# Side-chain requirements of a nanobody modelled against a DUF4440 protein

The target was a DUF4440 domain-containing protein from Alphaproteobacteria, and the binder was a 117-residue nanobody.

Target sequence: MDDDRVWSFEESLWTADAEHYRESIDDECLMVLPTPPFVMSGAQAIEAVASTPRWSSVELTERQVARPQEGLIVVAYRARAEKDGESYEAHCTSTYRWLAHEVWRVVQHQQTPPLTSTVG

Starting nanobody: EVQLVESGGGLVQPGGSLRLSCVGSGRISIILSVGWYRQAPGQEPEFLARISSRGNTKYADSVKGRFTISRDLAKSTVYLQMDYLKPEDTAVYYCNARLAGFGSEAWGQGTQVTVSS

In silico complex, binder last:
Amino acid sequence: MDDDRVWSFEESLWTADAEHYRESIDDECLMVLPTPPFVMSGAQAIEAVASTPRWSSVELTERQVARPQEGLIVVAYRARAEKDGESYEAHCTSTYRWLAHEVWRVVQHQQTPPLTSTVG
Amino acid sequence: EVQLVESGGGLVQPGGSLRLSCVGSGRISIILSVGWYRQAPGQEPEFLARISSRGNTKYADSVKGRFTISRDLAKSTVYLQMDYLKPEDTAVYYCNARLAGFGSEAWGQGTQVTVSS
């Protein structure tokens, strides 16, 4: 998977629905997000997306791709997601593994929002 | 994790004022913004106002100039000041928080506002 397809795929995980997640998220996926339950399985992430109107758009900057071995892609980036004129920012990682011809799935994702006071 | 409780509703005469409160508890550090919605019987929910964690505000055109959203960070509370109330403002008022991560939301259970002559 070339870099342009990597970033299009990563963008899709911010904006797409649960059906897309079911096709994109590996059975062994683990995620860490700044919202309960904080540590979640791929199945829990799919369920969360199914009950959530998604971000309308996302901008990915500070983008880096590493390919530490065949069939493994690691990305790191800064995301700025938007919905209804409201923005959310985080520094993120994702890891993909190759399963078959033209089939890559997410095995890891993490979001780290900035350490800034937002309430109280 | 994130729990929201509304208060301050009640019966008021037309032209009167009320201030609603939305108190947040639990893991409130994940809240990106808090908004107010209302729903009258047989109607779809209506957006009224929203305040972001950075203090930026947005209002529906229908309430601009009459309603004011504000916050008290020390009390983890968001307020909706409602002035010049009309009978058509009668509804259950809900606060809503948008959360970090997937863009999910938390809702309070609502407070009744009745404007009656």

Residues are numbered sequentially along each chain, not by an antibody convention. All structures and binding effects described here were computed rather than measured, and await experimental confirmation.

The site on the target included a nonpolar patch formed by Leu33, Met40 and the helical residues Ala45, Ala48 and Val49, a loop running from Pro34 to Phe38, the aromatic residues Trp55 and Tyr88, and a charged stretch containing Lys83, Asp84 and Glu86. The starting nanobody engaged it mainly through CDR1 and CDR3. Each mutant was made from, and compared with, the best design so far, termed the incumbent.

## CDR2 and the tip of CDR3

The replacement R50G was predicted to reduce target engagement relative to the starting design. Arg50, in CDR2, had only grazed the target's Glu86, yet the glycine mutant could not be placed with confidence. So marginal a contact did not readily explain the loss.

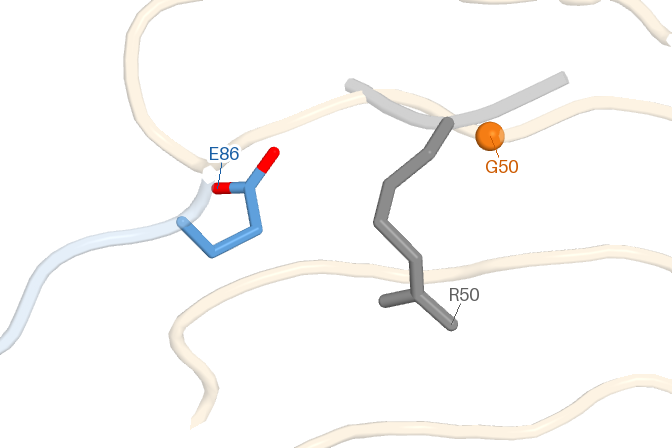
R50G beside target Glu86, with the old side chain in gray, the new one in orange and target residues in blue. Throughout, dashed lines are the polar contacts of just the one model drawn; the text counts only contacts that most of the models share.

Predicted affinity after S53E and G101P was reduced, and the pose became uncertain. Ser53 in CDR2 had made no steady contact, whereas the backbone of Gly101 in CDR3 had hydrogen-bonded to the target's Trp55 and Tyr88. Proline restricts the backbone and lacks an amide hydrogen, so it may have disturbed this arrangement, although the glutamate could also have contributed.

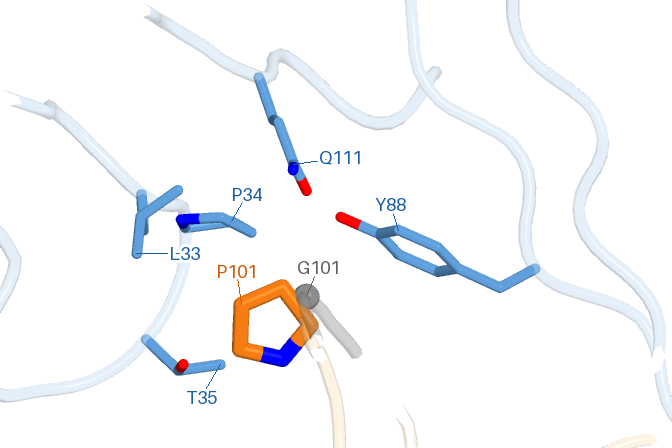
G101P with target Leu33, Pro34, Thr35, Tyr88 and Gln111.

Set against the incumbent, the CDR3 mutant carrying F102R and S104A was far inferior in predicted binding and had no reliable pose. Phe102 had packed against the target's Leu33, Met40, Ala45, Ala48 and Val49, while Ser104 had merely brushed Thr35 and Thr52. Placing a charge in a nonpolar patch was the likelier cause, but the replacements were not separated.

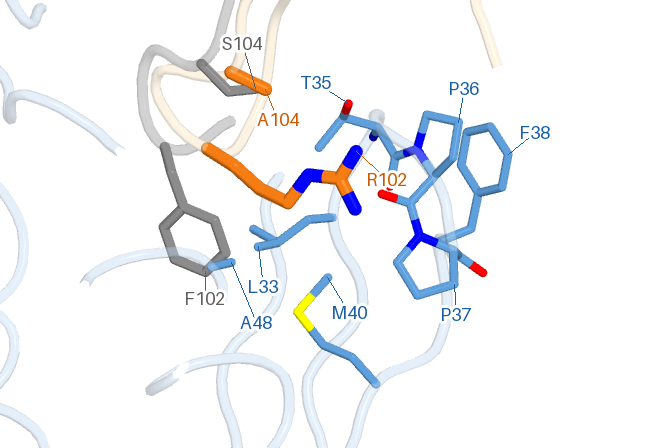
F102R and S104A laid onto the earlier design's pose, with target Leu33, Thr35, Phe38, Met40 and Ala48.

## The contacts of CDR1 and CDR3

Together, I30L and S104Q improved predicted engagement, and this mutant became the incumbent. In CDR1, Ile30 had rested on the target's Thr35 and Pro36; leucine, which branches farther from the backbone, met Pro34, Thr35 and Phe38. Gln104 added light contact with target Met40 and Ala48. The binder's Leu32 also reached Trp55, and its Arg98 no longer lay close to the like-charged Lys83. A closer fit was plausible, though neither replacement could be credited alone.

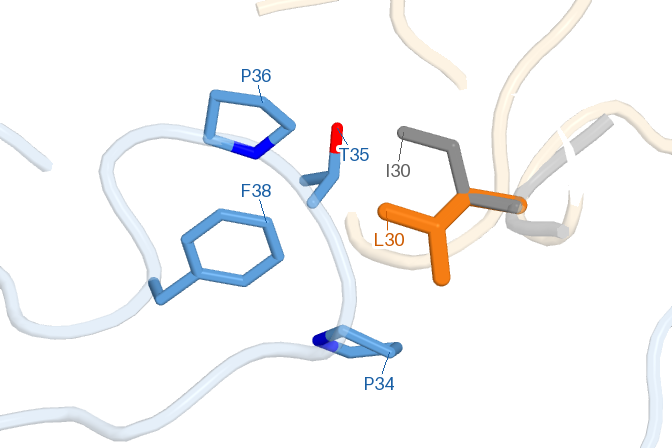
I30L with target Pro34, Thr35, Pro36 and Phe38.

Affinity after G101V was predicted to fall sharply. Gly101 had held a backbone hydrogen bond to the target's Trp55, and with valine no convincing complex was obtained. The branched side chain may have crowded the interface or opposed a backbone conformation that glycine adopts easily.

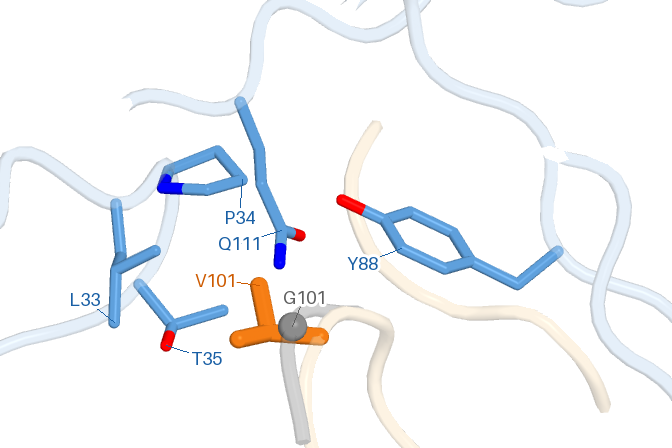
G101V with target Leu33, Pro34, Thr35, Tyr88 and Gln111.

The mutant combining L32I in CDR1 and L99I in CDR3 was inferior to the incumbent in modelled binding. Ile32 packed on the target's Trp55 and Tyr88 as leucine had, and Ile99 retained a faint contact with Thr35 and Trp55. The binder's Arg50 even gained a salt bridge to Glu86, and its Arg98 packed on Trp55. The contacts therefore did not account for the decline.

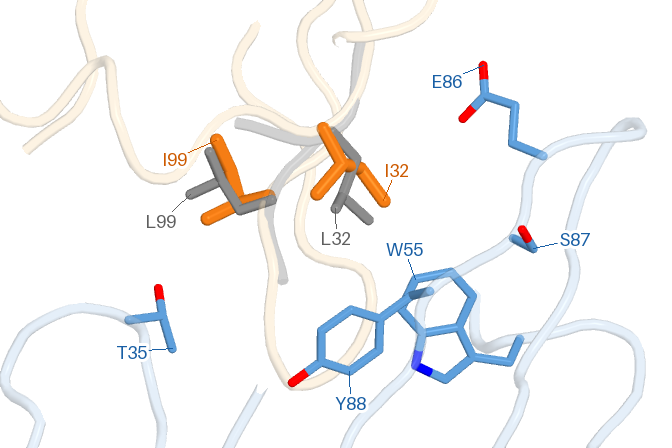
L32I and L99I with target Thr35, Trp55, Glu86, Ser87 and Tyr88.

## Binder position 32 and the target's aromatic pair

L32R greatly reduced predicted engagement. Leucine had lain against the rings of the target's Trp55 and Tyr88, whereas the arginine mutant found no dependable pose. Despite the nearby acidic Glu86, this position appeared to suit a nonpolar group better than a charge that is costly to remove from water.

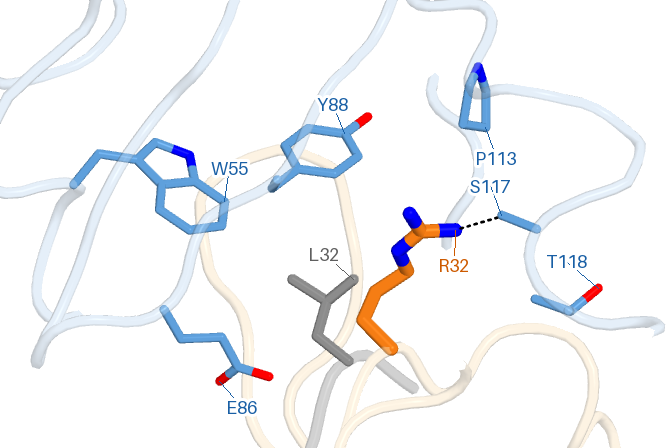
L32R with target Trp55, Glu86, Tyr88, Pro113, Ser117 and Thr118.

Computed affinity after L32A was likewise much lower, and the pose was again unresolved. Alanine kept the position nonpolar, but its methyl group was probably too short to reproduce leucine's packing on the two target rings.

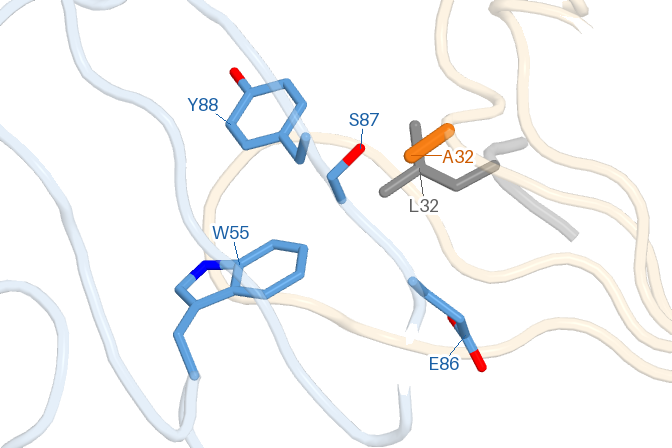
L32A with target Trp55, Glu86, Ser87 and Tyr88.

Compared with the incumbent, L32H was predicted to bind less well, though the loss was smaller than with arginine or alanine. No trustworthy pose emerged. Histidine offered bulk, but its flat, polar ring was presumably a poorer partner than leucine for target Trp55 and Tyr88.

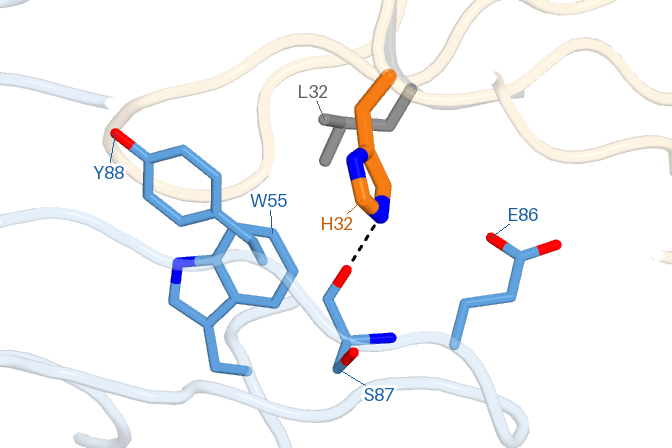
L32H with target Trp55, Glu86, Ser87 and Tyr88.

## CDR3 along the nonpolar patch

The effect of Q104A was a reduction in predicted engagement. Glutamine had lightly touched the target's Thr35, Met40, Ala48 and Thr52, and alanine reached only Thr52. Although the binder's Gly101 regained its backbone hydrogen bond to Tyr88, the result suggested that glutamine's peripheral contacts had value.

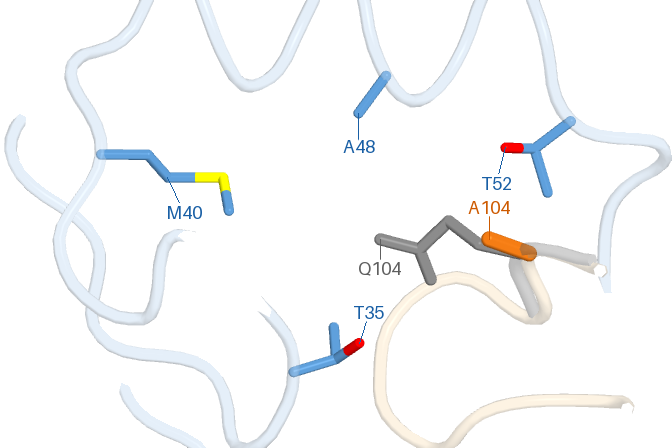
Q104A with target Thr35, Met40, Ala48 and Thr52.

Predicted affinity after F102W dropped steeply. In the incumbent, Phe102 was enclosed by the target's Tyr21, Met31, Leu33, Met40, Ala45, Ala48, Val49 and Arg54, and its backbone hydrogen-bonded to Arg54. The tryptophan mutant could not be docked reliably, suggesting that this pocket lacked room for a larger ring system.

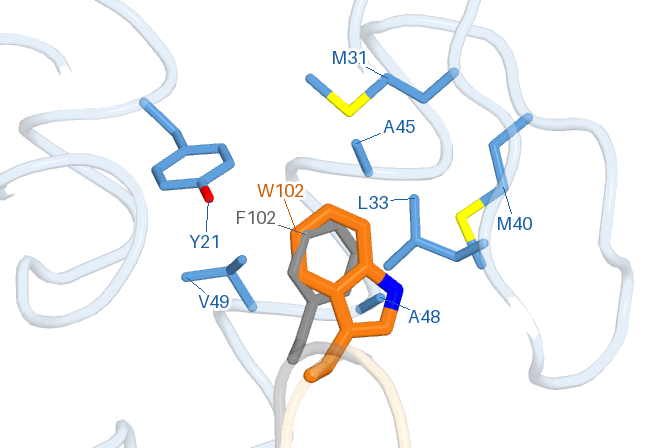
F102W with target Tyr21, Met31, Leu33, Met40, Ala45, Ala48 and Val49.

The G101A mutant fell below the incumbent in predicted binding, although by less than G101V had. Even an added methyl group left the pose, and with it the backbone hydrogen bond to target Trp55, in doubt. This was consistent with a position that had little space or depended on glycine's conformational freedom.

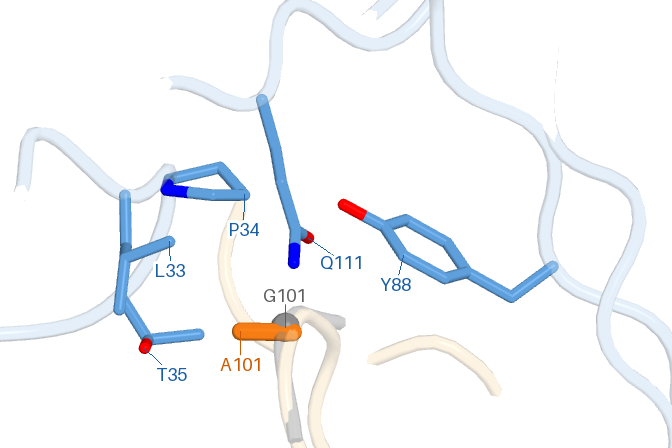
G101A with target Leu33, Pro34, Thr35, Tyr88 and Gln111.

S29N with F102G caused a large reduction in modelled engagement and left no credible pose. Ser29, in CDR1, had scarcely contacted the target's Thr118, while glycine at binder position 102 removed the entire ring that had filled the pocket. The vacated pocket was the more probable explanation, though a contribution from asparagine could not be excluded.

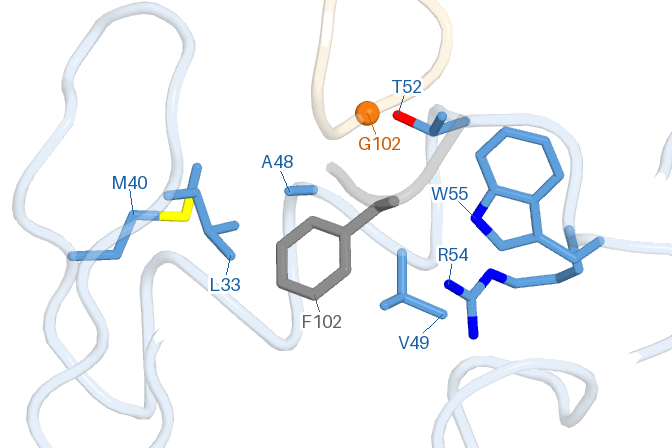
F102G with target Leu33, Met40, Ala48, Val49, Thr52, Arg54 and Trp55.

Affinity after A100P was predicted to improve, and the replacement was carried forward. Alanine had packed on the target's Pro34 and Tyr88; proline kept these contacts and added Thr35. Its ring may both have supplied nonpolar surface and stiffened CDR3 in a suitable shape. The gain came even though the binder's Leu32 lost contact with Trp55 and its Arg98 again approached Lys83.

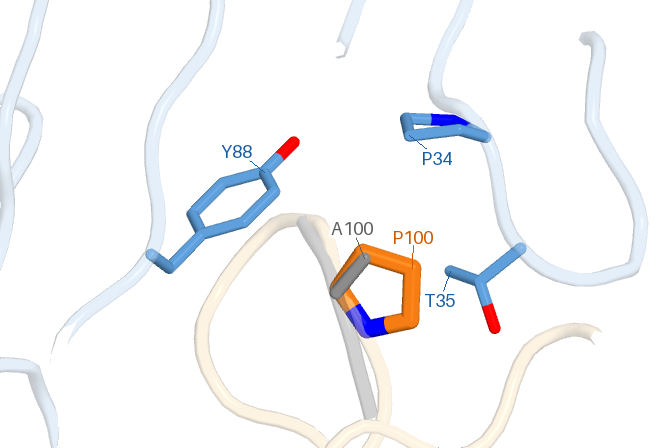
A100P with target Pro34, Thr35 and Tyr88.

Set against this new incumbent, the mutant bearing P100A and Q104M was far inferior in predicted binding. It surrendered proline's packing and exchanged the amide of Gln104, which had skimmed the target's Leu33, Thr35, Met40, Ala48 and Thr52, for a nonpolar group. Its pose was uncertain. Because Ala100 had earlier supported a defined pose alongside Gln104, methionine probably added to the cost of the reversion.

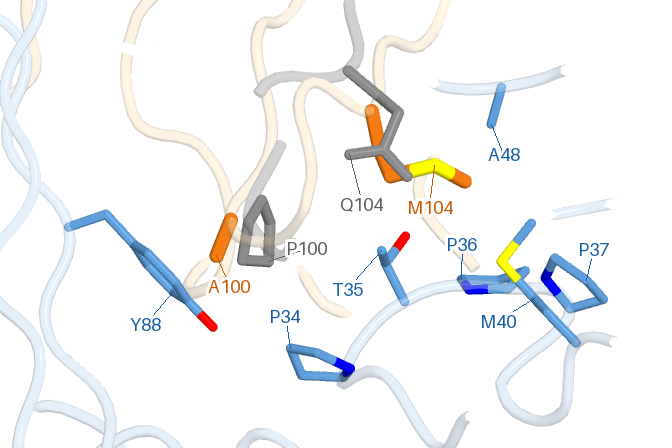
Q104M and P100A with target Pro34, Thr35, Pro36, Met40, Ala48 and Tyr88.

## The charged stretch and its neighbours

S29D and S52D jointly improved predicted engagement, and both were retained. Neither serine had contacted the target steadily; Asp29 did not either, and Asp52 in CDR2 only grazed Glu86. New hydrogen bonds appeared elsewhere, from the binder's Arg98 to the backbone of target Lys83, and from the backbones of Gly101 and Gly103 to target Gln111 and Lys83, respectively. The aspartates' own contacts did not explain the gain, which may have been indirect.

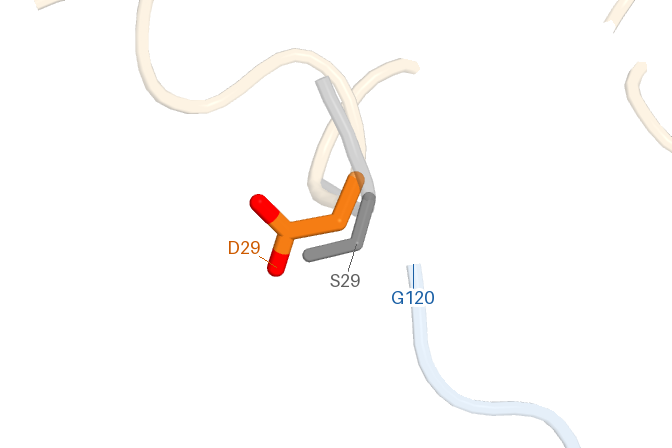
S29D with target Gly120.

Expected affinity after R98G and G103V, both in CDR3, was greatly reduced, with no well-defined pose. Arg98 had formed salt bridges with the target's Asp84 and Glu86 and had packed on and hydrogen-bonded to Lys83, which the backbone of Gly103 also bound. Either the removal of the long side chain or crowding by valine could have been responsible.

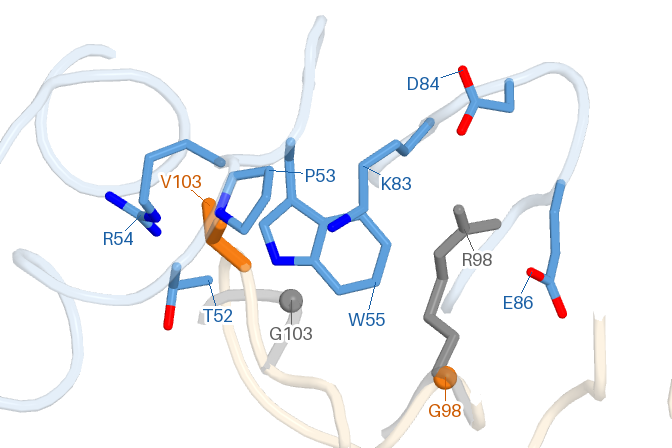
G103V and R98G laid onto the earlier design's pose, with target Pro53, Trp55, Lys83, Asp84 and Glu86.

The mutant with R50S and R98M was indistinguishable from the incumbent in predicted binding and was not adopted. Met98 gave up the salt bridges but avoided the like-charge approach to target Lys83, and it packed on Trp55, Lys83 and Glu86. Ser50 hydrogen-bonded to Glu86 as the binder's Ser33 ceased to do so, while the binder's Lys58 shifted its hydrogen bond from the backbone of Asp84 to that of Gly85. Gly101 lost its bond to target Gln111. These exchanges may have balanced, and the salt bridges were evidently dispensable in this combination.

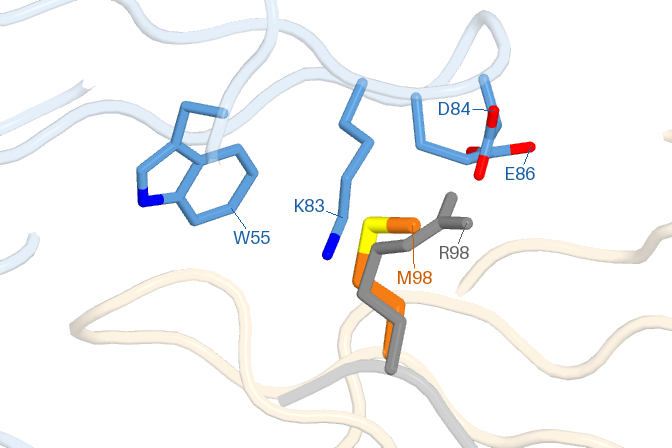
R98M with target Trp55, Lys83, Asp84 and Glu86.

L32M improved predicted engagement and gave a new incumbent. Leu32 had by then packed only on the target's Tyr88, whereas methionine reached Trp55, Glu86 and Tyr88. Its longer, flexible and largely nonpolar chain probably spanned the two rings better. The improvement came despite the loss of the hydrogen bonds from the binder's Arg98 to Lys83 and from its Gly101 to Gln111.

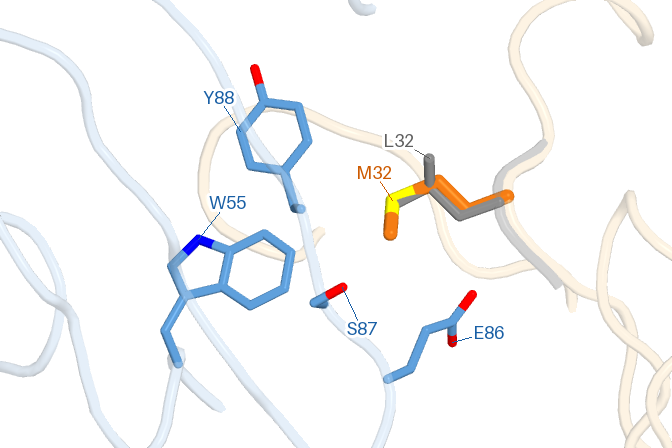
L32M with target Trp55, Glu86, Ser87 and Tyr88.

## The interface as a whole

The best design carried S29D, I30L, L32M, S52D, A100P and S104Q. It was predicted to bind far better than the starting nanobody, and its interface was modelled with confidence.

Final nanobody: EVQLVESGGGLVQPGGSLRLSCVGSGRIDLIMSVGWYRQAPGQEPEFLARIDSRGNTKYADSVKGRFTISRDLAKSTVYLQMDYLKPEDTAVYYCNARLPGFGQEAWGQGTQVTVSS

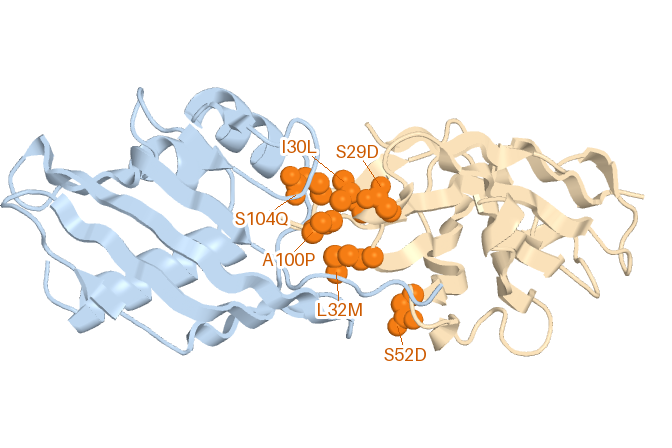
The final complex, with the target in pale blue, the binder in pale orange and the side chains that differ from the start as orange spheres.

The predictions favored an interface centred on the binder's CDR3. Phenylalanine at position 102 suited the target pocket lined by Tyr21, Met31, Leu33, Met40, Ala45, Ala48 and Val49. It was best preceded by proline at 100, against target Pro34, Thr35 and Tyr88, and glycine at 101, whose backbone bonded to Trp55. Glutamine was preferred at 104. In CDR1, the models favored a long, flexible, nonpolar residue at 32, with methionine the best tested, while Leu30 lay against target Pro36 and Phe38.

The target's charged stretch was met by the binder's Ser33, Lys58, Arg98 and Glu105 and the backbone of Gly103, although a long neutral side chain at 98 served comparably when paired with Ser50. Aspartates at 29 and 52 were favored as a pair, for reasons that remained unclear. The predictions argued against any side chain at binder position 101, against a short, charged or polar residue at 32, and against enlarging the ring at 102. Mutants that put a charge or glycine at 102, or combined glycine at 98 with valine at 103, were also strongly disfavored.